Target, 4-oxalocrotonate tautomerase from Alphaproteobacteria: MPLIDIHVLEGVFTEEEKHQLIRETAKAFGTVAGQVMQDNTSVRIHEVRSGHWGGADTVWTTEKALALKHGG

Starting minibinder, 79 residues: EELLSAGNALRMIVKVRYKDPELLLRAAMAVLRTLARILAEQGYEVYAEMRVGPADDDDDDDDDDDAEVTLTLYARRRQ

A model of the two together, with the target as the first chain:
Amino acid sequence: MPLIDIHVLEGVFTEEEKHQLIRETAKAFGTVAGQVMQDNTSVRIHEVRSGHWGGADTVWTTEKALALKHGG
Amino acid sequence: EELLSAGNALRMIVKVRYKDPELLLRAAMAVLRTLARILAEQGYEVYAEMRVGPADDDDDDDDDDDAEVTLTLYARRRQ
Repeated sequence: MPLIDIHVLEGVFTEEEKHQLIRETAKAFGTVAGQVMQDNTSVRIHEVRSGHWGGADTVWTTEKALALKHGG
Repeated sequence: EELLSAGNALRMIVKVRYKDPELLLRAAMAVLRTLARILAEQGYEVYAEMRVGPADDDDDDDDDDDAEVTLTLYARRRQ
């Protein structure tokens, strides 16, 4: 069974956007693997808590990420 | 690289797992293309990396052969 795990920062994507990610990634898999595999693909959204993702210089917060997303 | 050091990028990590590594690689490329298109339609410049390797911590009963492709996407607007 194909499995797709998607990791994003908490609160960055709306519920509708998360549904789109699930549908579109399973569909993309199916364009290669065929409809039966598309129907058997499991997709999971994992949200990392705000401030629990980052690097040596900074932590990634939902507030900062939303500013980037909505700035366009 | 520049996206990471700037700290001003949306990040998405996607792990795609399946038993057939050749099909998995092609399918993961299709997944990447789709994700990039979705983000680009929202006005983002998208940068992505792909890594291929074994899947070693999973929940399933076929215990040995799964391959895993990790897609790391960075999306930013003009800095």

At the site, the binder's first strand pairs with a target strand through backbone hydrogen bonds to the target's Leu3, Asp5 and His7. The binder's first helix lies along target residues Gln20 to Ala33, and its second and third strands reach the target's C-terminal end. No binding measurements enter this account, and every structure and outcome is a prediction.

Each trial mutates the parent sequence, the best design so far, and its mutations are kept only if they improve on it. Residues belong to the binder unless assigned to the target.

Trial 1 puts methionine in place of Ala9, glutamine in place of Lys15 and histidine in place of Tyr18. Predicted affinity stays about level. Gln15 adds a hydrogen bond to target His7, while the smaller His18 loses target Met1 and Pro2, so gain and loss may cancel.

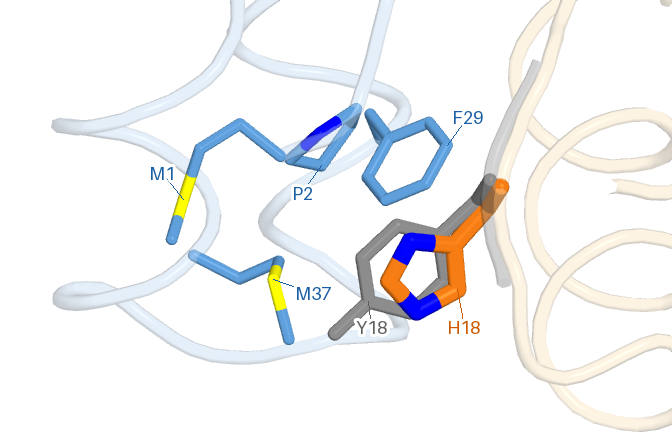
Histidine (orange) in place of Tyr18 (gray), with target Met1, Pro2, Phe29 and Met37 (blue). Only one of the repeated predictions is pictured each time, with dashes for its possible hydrogen bonds; the text counts only contacts that most of the models share.

Trial 2 has valine in place of Ala9, arginine in place of Ile13 and methionine in place of Arg17. The modelled interface deteriorates. Strand pairing survives and Met17 gains packing against target Leu3, but position 13 stops packing against target His7. Branched, strand-favoring isoleucine may fit there better than flexible arginine.

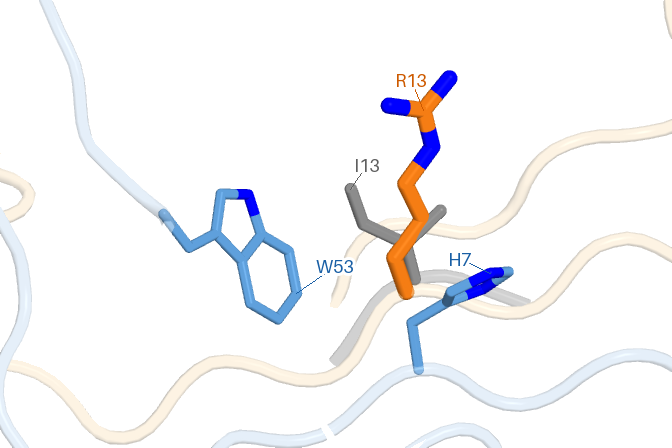
Arginine in place of Ile13, with target His7 and Trp53.

Trial 3 sets leucine in place of Gly7 and phenylalanine in place of both Tyr18 and Ala30. Predicted affinity hardly moves. Phe18 keeps tyrosine's partners, suggesting the hydroxyl is dispensable. In the helix, Phe30 adds target Thr31 and Val32, but Thr34 loses target Glu24.

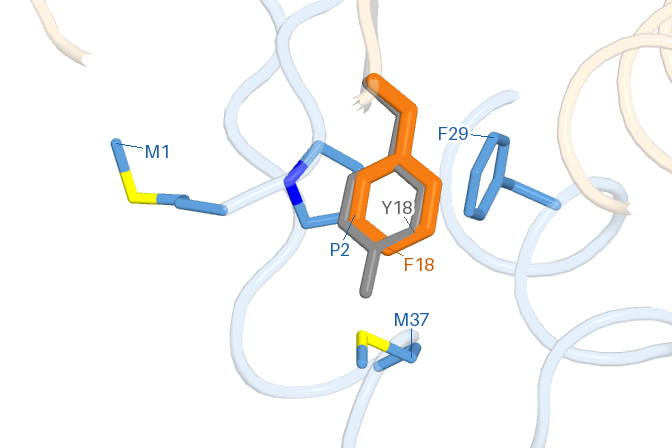
Phenylalanine in place of Tyr18, with target Met1, Pro2, Phe29 and Met37.

Trial 4 uses alanine in place of Gly7, glutamate in place of Asp59 and lysine in place of Arg77. The modelled interface holds steady. The two loop positions make little or no contact, and position 77 trades target Gly71 for Lys69.

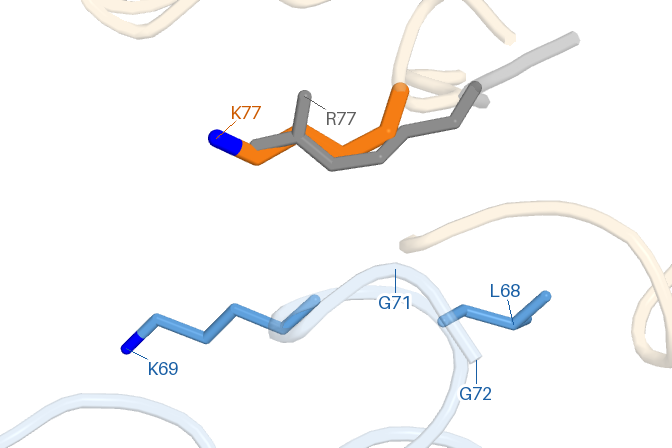
Lysine in place of Arg77, with target Lys69 and Gly71.

Trial 5 brings methionine in place of Asn8, phenylalanine in place of Met12 and tryptophan in place of Ala27. Predicted affinity decreases sharply. Met12 nestles among target Ile6, Val8, Phe13 and Leu21, whereas the rigid ring loses the first and last. Trp27 reaches target Pro2, but its bulk may disturb Tyr18 and Leu23, which both shed contacts.

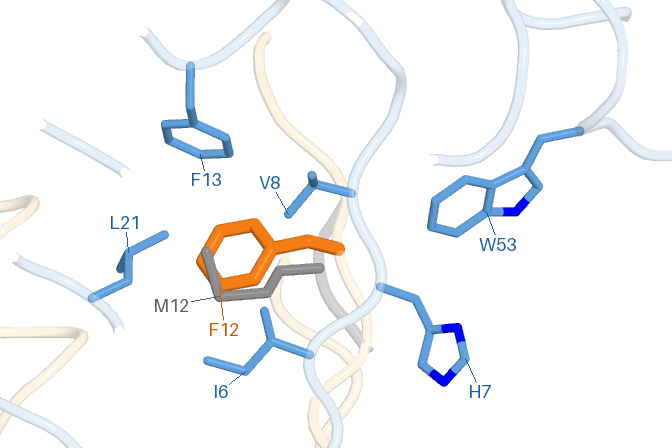
Phenylalanine in place of Met12, with target Ile6, Val8, Phe13 and Leu21.

Trial 6 puts proline in place of Glu2, isoleucine in place of Ala9 and glutamine in place of Tyr44. The modelled interface improves, and this becomes the parent sequence. Gln44, in the second strand, keeps the hydrogen bond to the backbone of target Lys69, and Leu39 newly meets target Phe13. Pro2 and Ile9 hardly engage the target, so the contacts leave the cause unclear.

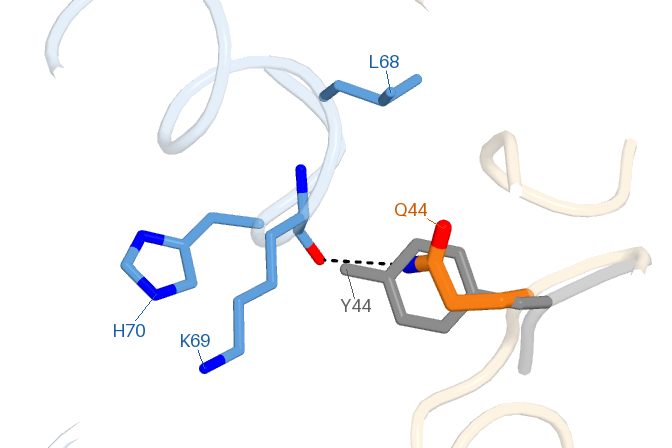
Glutamine in place of Tyr44, with target Leu68, Lys69 and His70.

Trial 7 has threonine in place of Gly7, valine in place of Asn8 and methionine in place of Val14. Predicted affinity decreases steeply. The binder shifts, position 14 moves from target Ile6 to Ile4 and Phe29, and Met12 loses target Val8, Phe13 and Leu21. New loop contacts apparently cannot make up for that hydrophobic packing.

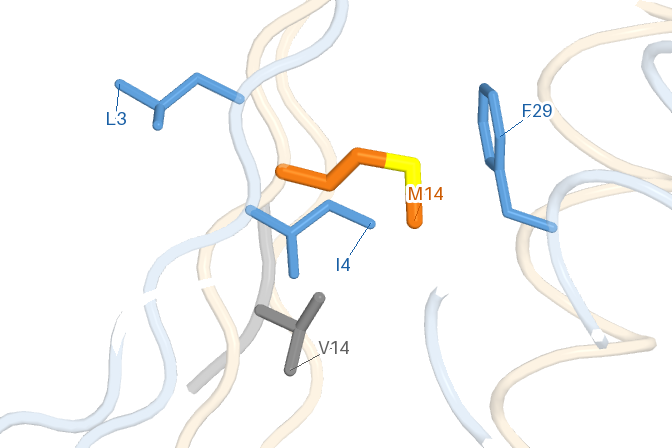
Methionine in place of Val14, with target Ile4 and Phe29 and the old binder overlaid on the new pose.

Trial 8 sets glycine in place of Ala27 and alanine in place of both Val31 and Arg77. The modelled interface deteriorates badly. All three shortened residues only graze the target, and Tyr18 and Leu23 lose target Phe29. The helix face is probably underfilled, and glycine may also loosen the helix.

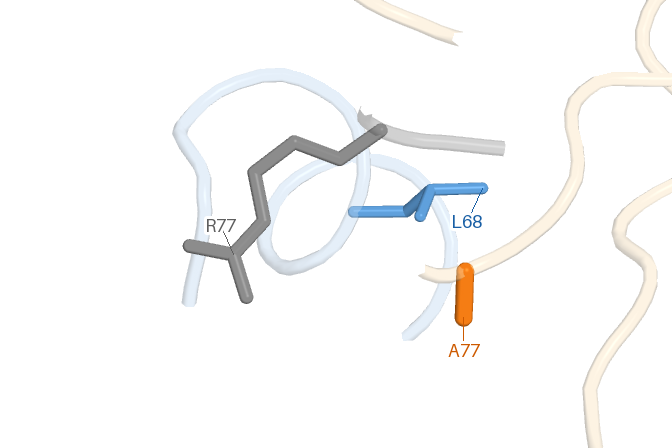
Alanine in place of Arg77, with target Leu68 and the old binder overlaid on the new pose.

Trial 9 uses arginine in place of Gly7, isoleucine in place of Gln42 and histidine in place of Arg77. Predicted affinity is essentially unchanged. Helix position 42 exchanges a hydrogen bond to target Glu17 for packing against it and target Phe13. His77 adds a hydrogen bond to the backbone of target Lys69, yet no net benefit emerges.

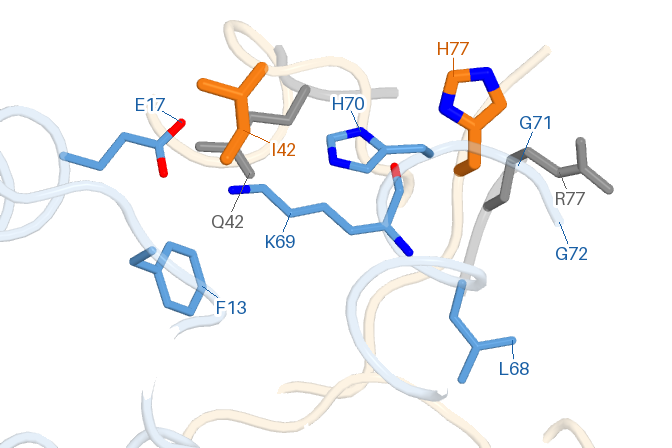
Histidine in place of Arg77 and isoleucine in place of Gln42, with target Phe13, Glu17, Lys69 and His70.

Trial 10 brings tryptophan in place of Ala27, lysine in place of Thr34 and valine in place of Asp59. Predicted affinity decreases greatly. Lys34 forms a salt bridge with target Glu24, and Trp27 reaches across to target Leu3 and Ile4, but Val16 loses target Phe29. Both Trp27 variants fare poorly, suggesting that the ring acts as a wedge despite its added contacts.

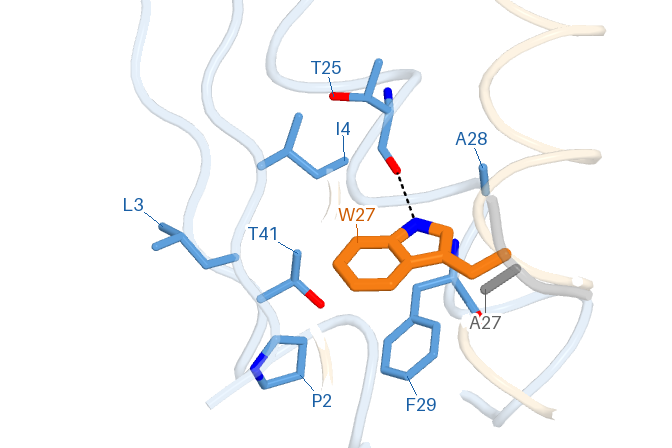
Tryptophan in place of Ala27, with target Pro2, Leu3, Ile4, Thr25 and Phe29.

Trial 11 has serine in place of Ile9, methionine in place of Gln42 and lysine in place of Arg77. Predicted affinity increases, giving a new parent sequence. Met42 lays a nonpolar chain against target Phe13 and Glu17, while Lys77 makes a backbone hydrogen bond with target Leu68 and rests against target His70 and Gly71. Ser9 has little contact. Lys77 and the similar Ile42 each appeared earlier without a gain, so the combination may matter.

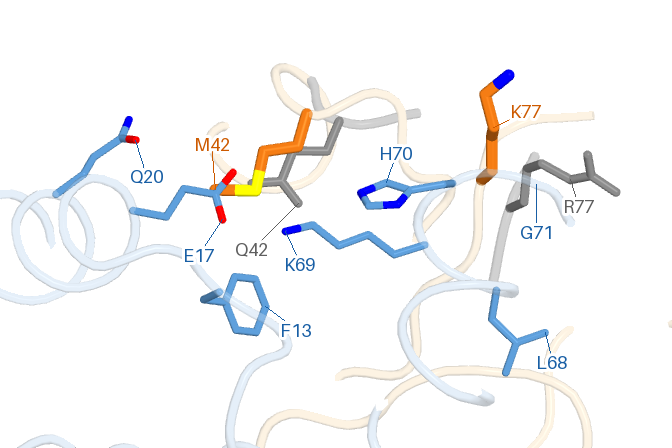
Lysine in place of Arg77 and methionine in place of Gln42, with target Phe13, Glu17, Leu68 and His70.

Trial 12 puts glycine in place of Ala6, methionine in place of Ser9 and isoleucine in place of Val31. The modelled interface fares about the same. The Gly6 backbone bonds to target Trp60 and Ile31 adds target Ala28, perhaps offset by packing lost at Leu35 and Ile38.

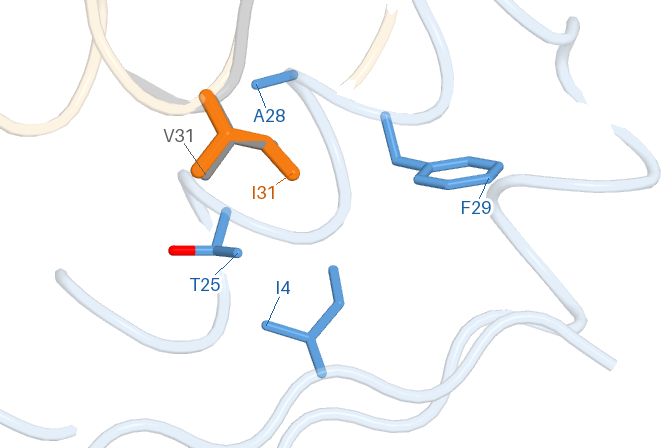
Isoleucine in place of Val31, with target Thr25 and Ala28.

Trial 13 sets leucine in place of Ile13, proline in place of Val14 and phenylalanine in place of Leu35. The modelled interface deteriorates severely. The binder cannot be placed reliably, so its contacts are unknown. Proline is the likeliest cause, since it lacks a backbone NH and would distort the pairing strand.

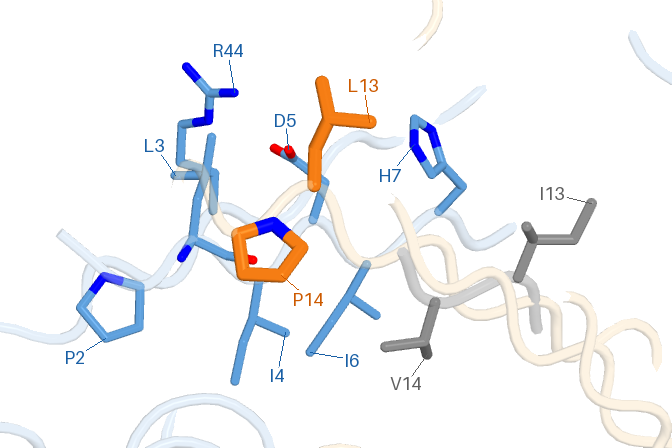
Leucine in place of Ile13 and proline in place of Val14, overlaid on the earlier pose, with target Asp5, Ile6 and His7.

Trial 14 uses isoleucine in place of Arg26, tyrosine in place of Asp62 and leucine in place of Lys77. Predicted affinity decreases. Position 26 still meets target Val32, and loop position 62 has no stable partner. That points to Leu77, which leans on target Leu68 but forfeits the backbone bond and the packing against target His70 and Gly71.

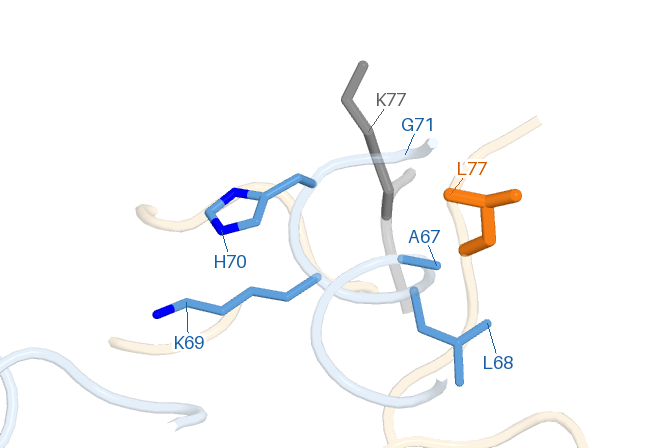
Leucine in place of Lys77, with target Leu68, His70 and Gly71.

Trial 15 brings arginine in place of Lys15, tyrosine in place of Leu23 and phenylalanine in place of Leu35. The modelled interface deteriorates. Arg15 preserves strand pairing, but Tyr23 loses target Phe29. Phe35 takes over target Ile6 and Leu21 from Met12, suggesting that the two compete for one pocket.

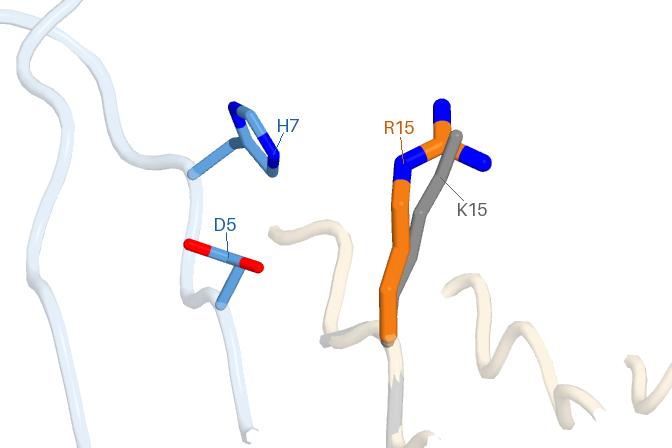
Arginine in place of Lys15, with target Asp5 and His7.

Trial 16 has leucine in place of Ala6, glutamate in place of Arg26 and serine in place of Asp62. Predicted affinity stays much the same. Leu6 gains packing and a backbone hydrogen bond with target Trp60. Repulsion may counter this, as Arg17 now lies near target Arg44, and Asp59 near target Asp5.

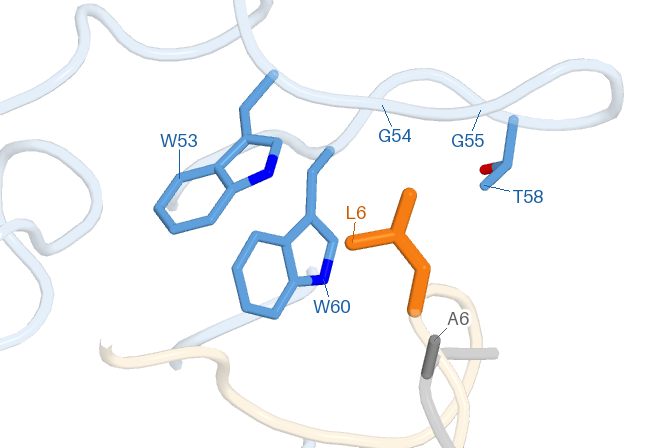
Leucine in place of Ala6, with target Trp53, Thr58 and Trp60.

Trial 17 puts leucine in place of Ile13, glutamate in place of Gln44 and tyrosine in place of Lys77. Predicted affinity decreases. Leu13 keeps isoleucine's partners, but Glu44 loses the hydrogen bond to the backbone of target Lys69, plausibly because it cannot donate one as glutamine and tyrosine can. Tyr77 also gives up the backbone bond to target Leu68.

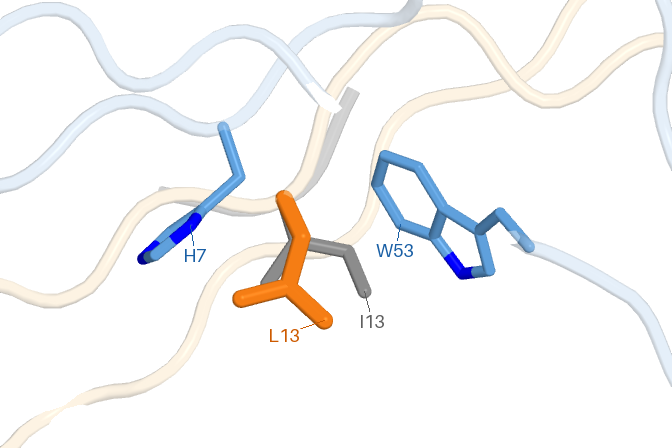
Leucine in place of Ile13, with target His7 and Trp53.

The best design overall comes from trial 11 and differs from the start by Pro2, Ser9, Met42, Gln44 and Lys77: EPLLSAGNSLRMIVKVRYKDPELLLRAAMAVLRTLARILAEMGQEVYAEMRVGPADDDDDDDDDDDAEVTLTLYARKRQ

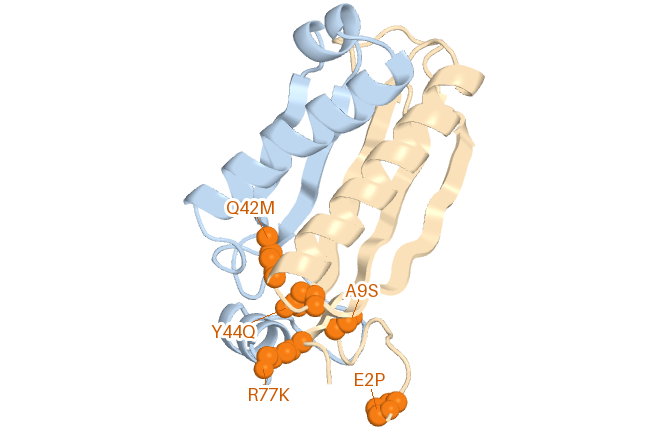
The final complex, with the target pale blue, the binder pale orange and the changed side chains as orange spheres.

Against this target, the predictions favor an unbroken strand in which positions 13, 15 and 17 pair with target His7, Asp5 and Leu3. Its preferred side chains are flexible, hydrophobic Met12, branched Ile13, Val14 and Val16, and tyrosine or phenylalanine at 18. Along the helix, they favor small Ala27, aliphatic residues at 23, 31 and 35, and methionine at 42 beside target Phe13. At the target's C-terminal end, they favor a hydrogen-bond donor at 44 together with lysine at 77.

Because the mutations come in groups, each preference is an inference. On that basis, the predictions argue against proline in the pairing strand, aromatic bulk at 12, 27 or 35, a pared-down helix face, glutamate at 44, and alanine, leucine or tyrosine at 77. Extra contacts bring no predicted benefit here when they displace the packing around binder Met12 or target Phe29.